This study guide follows a small designed binder protein as it is changed step by step against the AlNc14C3G490 protein from Albugo, a genus of plant pathogens. The sequence used may be only one domain of that protein.

Target, AlNc14C3G490: MPTDSELLKVAALMVMRAKAIQNRLLTVQNSIRCESLEIEILEEETLNSENRLREIEIYIVEVQEDMDACHSGMTYQEYSSELRELQAERHGELDLLQQSFLMRKSHEEKKRELEVNEASLQTNLKELHMQCCNLWDWVSQTSQHAITPPLKCL
Starting binder, 89 residues: MLDEILDEDLTEEEKEAIKEALKQLMENPEGAKLFYNIAKKLLEDEEYREKIKKDLGEDGPMFNIVKNFAKAVYFKVGEEMRKKEEEEQ

Modelled complex:
């Protein structure tokens, strides 16, 4: 027969453990939300850079066509200089796209790790709930000649 | 209504943990009756309360958690026991 002190100690330990798991779960869930927001921001930045890159490529084609046609009144050196500036802008946007891609992949990897941790904590909490139920069943049976200990004690 | 019974110095996380433990206990009626009797004694008998306090550690968080869980059990299980008696009459 468990003593009143043993029963009260088990109840306190169950409450303290549940609190610890719930606190960790909340922290992990908040981190997942933060990573998701960062990923969304980087996806929008990627779309914006892709649009800017498309515009730059159109301008490059237009300058090349003007150079070939000689209609503008600009010298060859002026066309060459403008084309060189557009190519530099294009290179800059490509660098930004690469940086955004790498940052996004880093956040995606961290998010996946956090999701694995979340699932583990949810499983631990579910197992704790089952241990609590088994223990209370055992306590009830112990006062009535219980034969089998709680499953979690095995 | 449990929030009004539990000590105000408990964190919201501690209060939620007590509510979850109470929910699990209520799913086992024989355990709930047993723990109700212990909780009632803890709340009503100062000599018993001091003995348990010494057993659990006077300055540790365990006694405060136990006292508040006992308040929750006494209130909620007692309420259910009164309802059941009224339905059977």

The site lies on target helices. One stretch runs from D4 to N23 and offers greasy residues (L7, L8, A11, L13, V15) beside charged ones (D4, K9, K19). The other runs from L125 to I147 and includes L128, H129, C132 and W136. Every structure and outcome here comes from computer modelling, and none has been checked in the laboratory. The model cannot settle on how the starting binder docks, so at the outset its contacts cannot be read. Each step is compared with the best design so far, which begins as the starting binder.

Q: Is N28W+Y48D+D55E, in a loop and twice in helix 3 of the binder, predicted to be tolerated without loss of affinity?

A: No, predicted affinity is lost, and the starting binder remains the best design so far. Neither version docks clearly, so no contacts explain the drop. One possible reason is Y48D, which trades an aromatic ring for a negative charge, but the three changes cannot be separated.

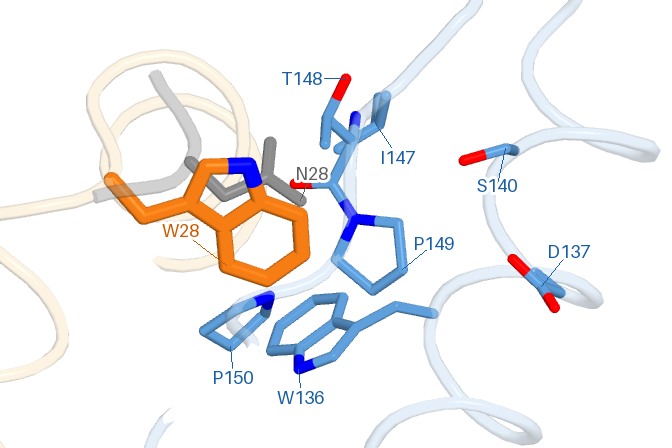
Close-up of N28W, with the old side chain gray, the new one orange and target residues W136, D137, S140, I147, T148, P149 and P150 blue. Here and below, any dashes link polar atoms that lie close in one sampled model; the text goes by what most predictions agree on, which may be fewer bonds.

Q: Rate E20K+E27A+I65F, two changes in binder helix 1 and one in helix 4: is the predicted effect helpful, harmful or neutral?

A: Harmful, so the starting binder stays in place. The step removes two negative charges, one of them reversed to positive, and puts a bulkier ring at 65. Any of these could be the cause; with no settled docking before or after, the contacts do not say which.

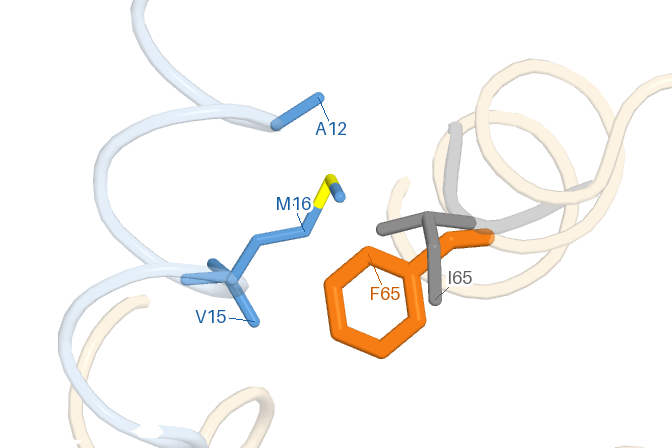
Close-up of I65F, with target residues A12, V15 and M16.

Q: If the binder carried L34V+F35Y in helix 2 and V66N in helix 4, would it be predicted to hold the target more firmly?

A: No, about as firmly as before, and the step is not carried forward. The first two changes are mild: valine is still greasy, and tyrosine is still aromatic. That may be why little shifts, although V66N is a larger move toward polarity. The docking stays unclear, so the contacts add nothing.

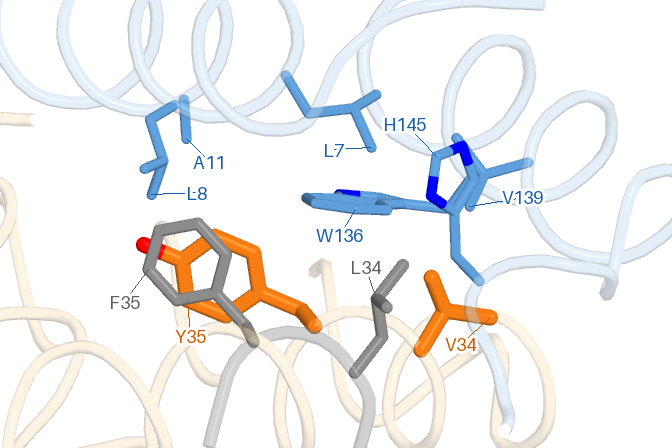
Close-up of F35Y and L34V, with target residues L7, L8, A11, W136, V139 and H145.

Q: Is E20K+M62F+I65L, one change in helix 1 and two in helix 4, predicted to be tolerated without loss of affinity?

A: No, the model expects weaker binding, and the starting binder is kept. M62F and I65L swap one greasy side chain for another, so the charge reversal at 20 may matter more. That is only a suspicion, since E20K has never been tried alone and no reliable contacts are available.

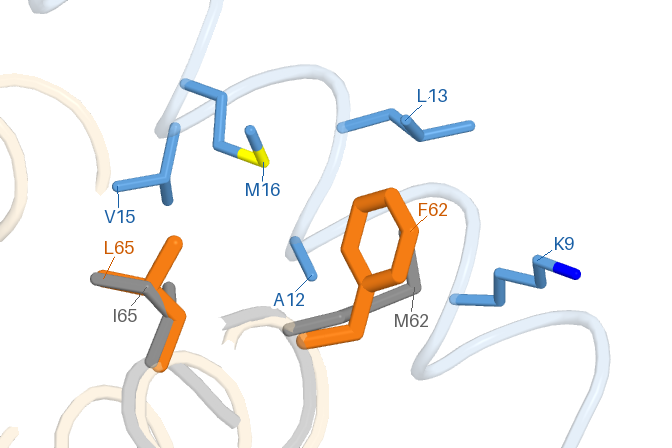
Close-up of M62F and I65L, with target residues K9, A12, L13, V15 and M16.

Q: Rate L34F+I52D, in binder helices 2 and 3: is the predicted effect helpful, harmful or neutral?

A: Harmful, and the best design so far does not change. I52D puts a negative charge where a greasy side chain was, a likely cost if that side chain faces the target. L34F keeps its grease but adds bulk. The model places neither version clearly, so the blame cannot be divided.

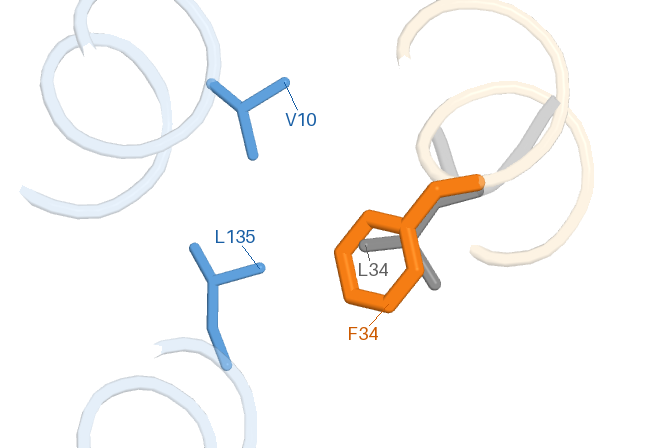
Close-up of L34F, the old binder laid onto the new pose, with target residues V10 and L135.

Q: If the binder carried L34E alone, in helix 2, would it be predicted to hold the target more firmly?

A: No, less firmly, so leucine stays at 34. As a single change, this one can be judged on its own. The likely reason is that glutamate brings a charge to a position that suits a greasy side chain, though there is still no dependable docking to show what L34 touches.

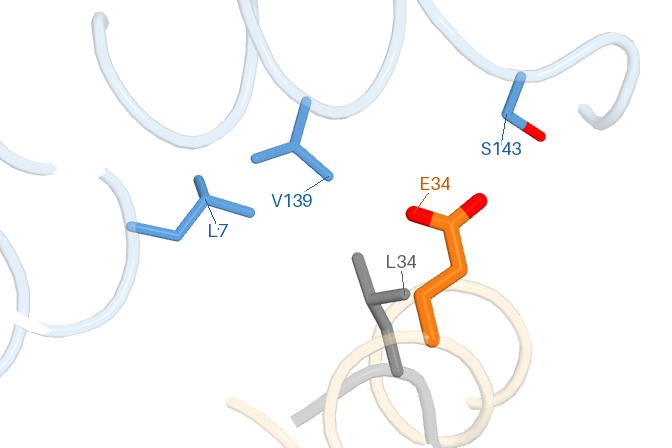
Close-up of L34E, with target residues L7, V139 and S143.

Q: Is E13K+E20D+L25K, all in binder helix 1, predicted to be tolerated without loss of affinity?

A: No, predicted affinity falls, and the starting binder is retained. E20D keeps its negative charge on a shorter side chain, while E13K reverses one and L25K replaces grease with a positive charge. The loss of leucine is a plausible cause, but neither docking is clear enough to confirm it.

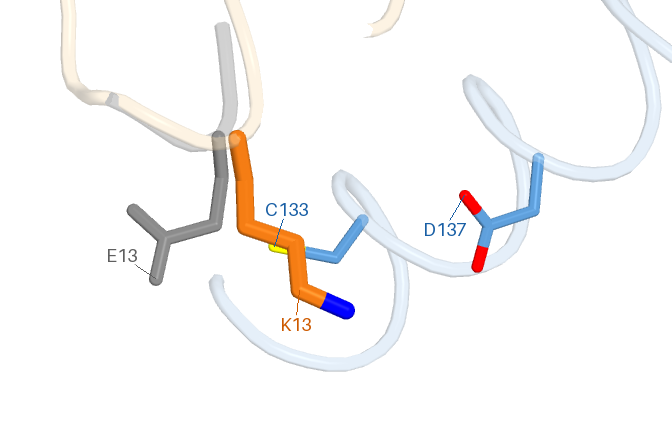
Close-up of E13K, the old binder laid onto the new pose, with target residues C133 and D137.

Q: Rate E14D+A17W in helix 1 with I52R in helix 3: is the predicted effect helpful, harmful or neutral?

A: Harmful, and nothing is carried forward. A17W puts one of the largest side chains in place of one of the smallest, which could crowd the helix against its surroundings. I52R also adds a charge at a greasy position. The contacts remain unreadable, so the step gives no verdict on any one change.

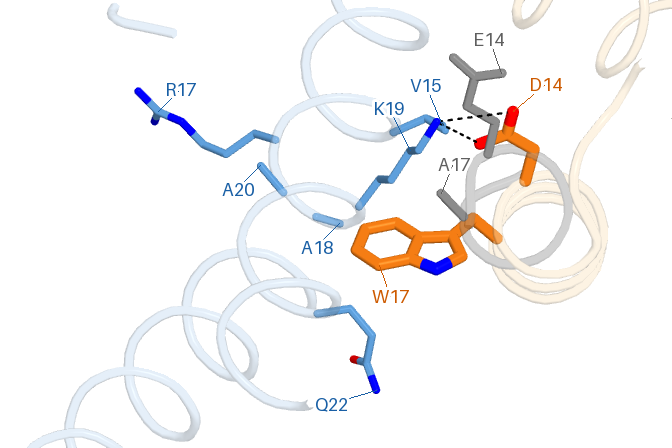
Close-up of A17W and E14D, with target residues V15, R17, A18, K19, A20 and Q22.

Q: If the binder carried L25M in helix 1 and I38H in helix 2, would it be predicted to hold the target more firmly?

A: No, less firmly, and the starting binder is still the one to beat. Methionine is a close stand-in for leucine, so the move from greasy isoleucine to polar histidine is the likelier problem. The model offers no settled contacts to test that reading.

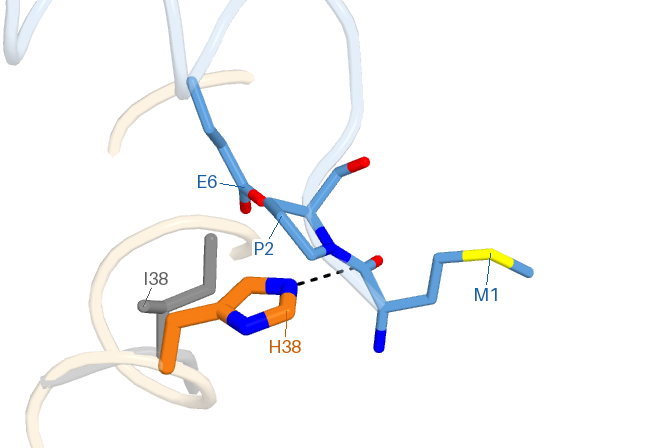
Close-up of I38H, the old binder laid onto the new pose, with target residues M1, P2 and E6.

Q: Is L25V+F35Y+L56N, in binder helices 1, 2 and 3, predicted to be tolerated without loss of affinity?

A: No, the prediction is a loss, and the best design so far is unchanged. F35Y already appeared in a step with no clear effect, so suspicion falls on the other two, perhaps most on L56N, which swaps grease for a polar group. Without a clear docking, this stays a guess.

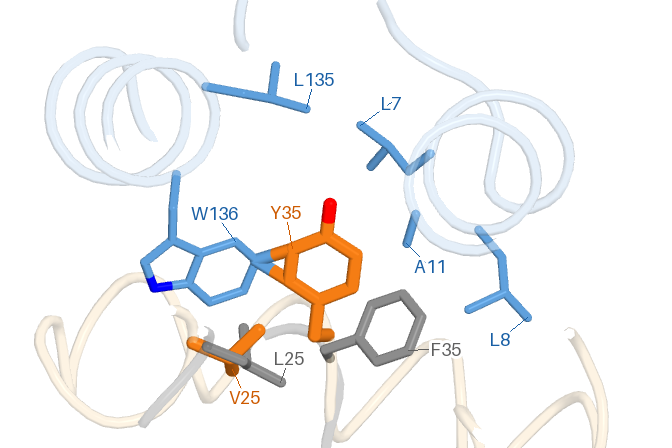
Close-up of F35Y and L25V, with target residues L7, L8, A11, L135 and W136.

Q: Rate V66Y alone, in binder helix 4: is the predicted effect helpful, harmful or neutral?

A: Harmful, so valine stays. Tyrosine is much larger than valine, and the space at 66 may not admit it. Because the change stands alone, the predicted loss belongs to it, even though the docking is too uncertain to show a clash.

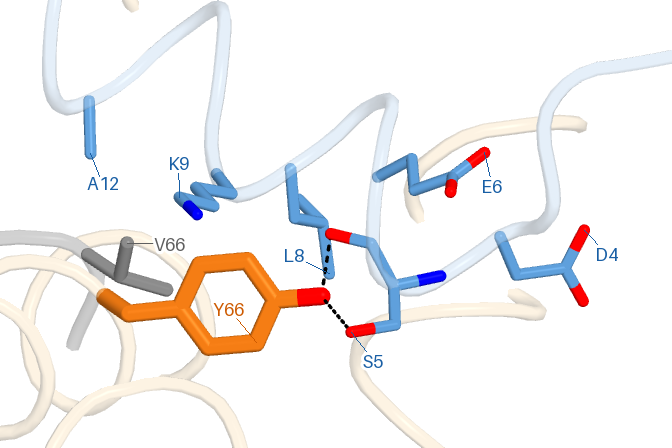
Close-up of V66Y, with target residues D4, S5, E6, L8, K9 and A12.

Q: If the binder carried E20F alone, in helix 1, would it be predicted to hold the target more firmly?

A: Yes, far more firmly, and E20F becomes part of the best design so far. The model now docks the binder clearly, with F20 against target residues A18, L125, L128 and H129. The glutamate it replaces had no readable contacts. A large greasy ring probably suits this mostly greasy patch better than a charge does.

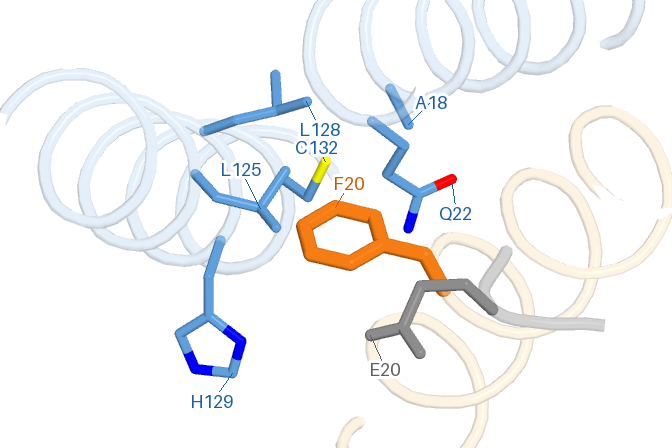
Close-up of E20F, with target residues A18, Q22, L125, L128, H129 and C132.

Q: Is Q24S+F35Y+P61E, in helices 1, 2 and 4, predicted to be tolerated without loss of affinity?

A: Yes, and predicted affinity improves, so all three are carried forward. Q24 hydrogen-bonds to target H129 and also touches C132; S24 instead hydrogen-bonds to W136. F35 lies against L7, L8, A11 and W136; Y35 keeps all but L8 and adds a hydrogen bond to the backbone of L7. Position 61 has no steady contact either way. Elsewhere I38 gains L7, while N28 and G31 lose hydrogen bonds, so the balance is mixed. Tyrosine's ring plus its polar group may help, but no change is isolated.

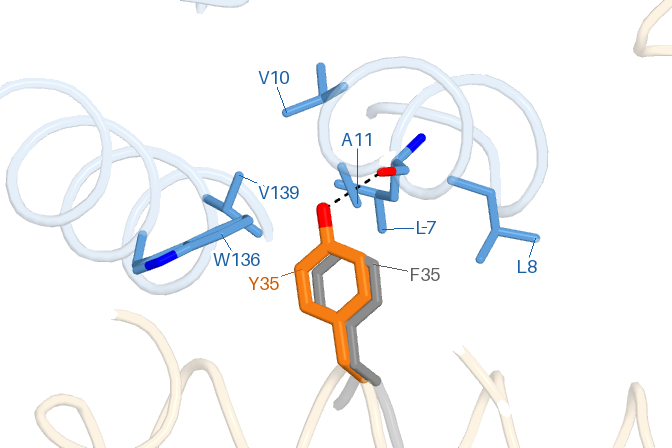
Close-up of F35Y, with target residues L7, L8, V10, A11, W136 and V139.

Q: Rate F20K+L25F in helix 1 with Y35S in helix 2: is the predicted effect helpful, harmful or neutral?

A: Very harmful, and the previous best is kept. Before the step, F20 meets A18, L125, L128 and H129, L25 rests on W136, and Y35 holds L7, A11 and W136. Afterward the model no longer finds a clear docking. F20K and Y35S each give up an aromatic ring that has target contacts, which probably accounts for much of the loss, though their shares cannot be separated from that of L25F.

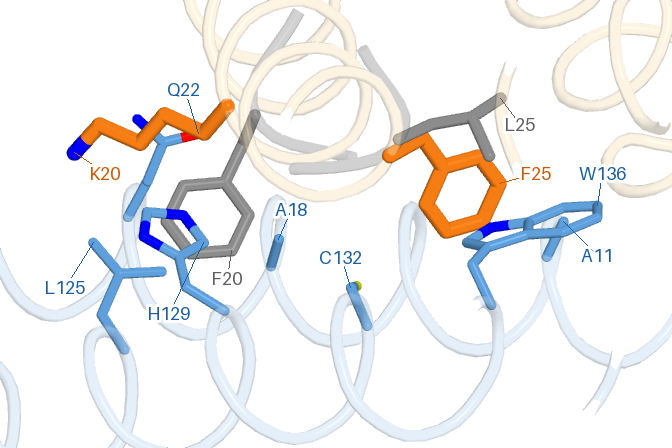
Close-up of F20K and L25F, with target residues A11, A18, Q22, L125, H129, C132 and W136.

Q: If the binder carried A21L in helix 1 and V66N in helix 4, would it be predicted to hold the target more firmly?

A: Yes, more firmly, and both changes are kept. A21 makes only slight contact with V15 and W136, whereas L21 reaches A11, M14, V15, C132 and W136, so added greasy surface is a likely reason. V66 sits against L8; N66 does too, and also hydrogen-bonds to that residue's backbone. N28 regains a hydrogen bond to the backbone of W136, while Y35 loses its bond to the backbone of L7. The two changes are not tested apart.

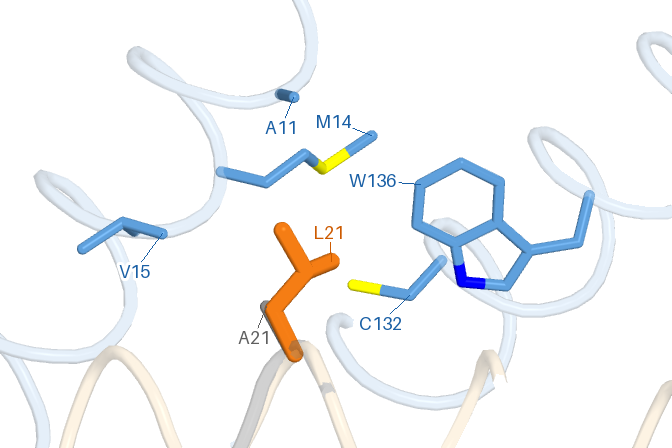
Close-up of A21L, with target residues A11, M14, V15, C132 and W136.

That was the last step. The best design overall is the starting binder plus E20F+A21L+Q24S+F35Y+P61E+V66N, and it is predicted to bind far better than the start.

Final binder: MLDEILDEDLTEEEKEAIKFLLKSLMENPEGAKLYYNIAKKLLEDEEYREKIKKDLGEDGEMFNINKNFAKAVYFKVGEEMRKKEEEEQ

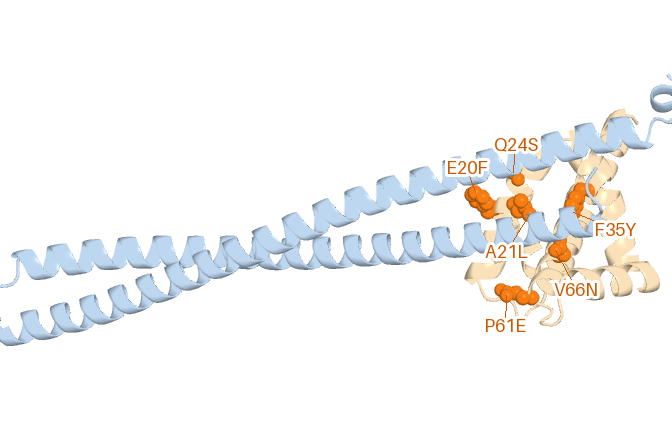
The whole final complex, with the target pale blue, the binder pale orange, and the side chains that differ from the start as orange spheres.

Q: What does this target want from a binder, as far as the predictions show?

A: They favor a greasy, partly aromatic face on binder helix 1. Position 20 is the clearest case: phenylalanine alone brings a large predicted gain, and every step that puts lysine or aspartate there loses. Leucine at 21 looks favorable, though it arrives with V66N. Leucine at 25 rests on W136, and every step that replaces it loses, always in company.

On helix 2, position 35 seems to want an aromatic ring. Tyrosine appears in steps that gain, lose and do neither, so its advantage over phenylalanine is unproven. Position 34 should stay greasy and uncharged, since L34E loses by itself.

On helices 3 and 4, I52, L56, M62 and I65 supply greasy contacts to the first target stretch, and the steps that alter them all lose. Position 66 accepts a modest side chain such as valine or asparagine, but tyrosine alone is predicted to hurt.

Polar partners belong at the edges: E14 pairs with target K19, K41 with D4, and N28 hydrogen-bonds to D137 and to the backbone of W136. What the predictions advise against is charge at the greasy positions, and extra bulk at 66.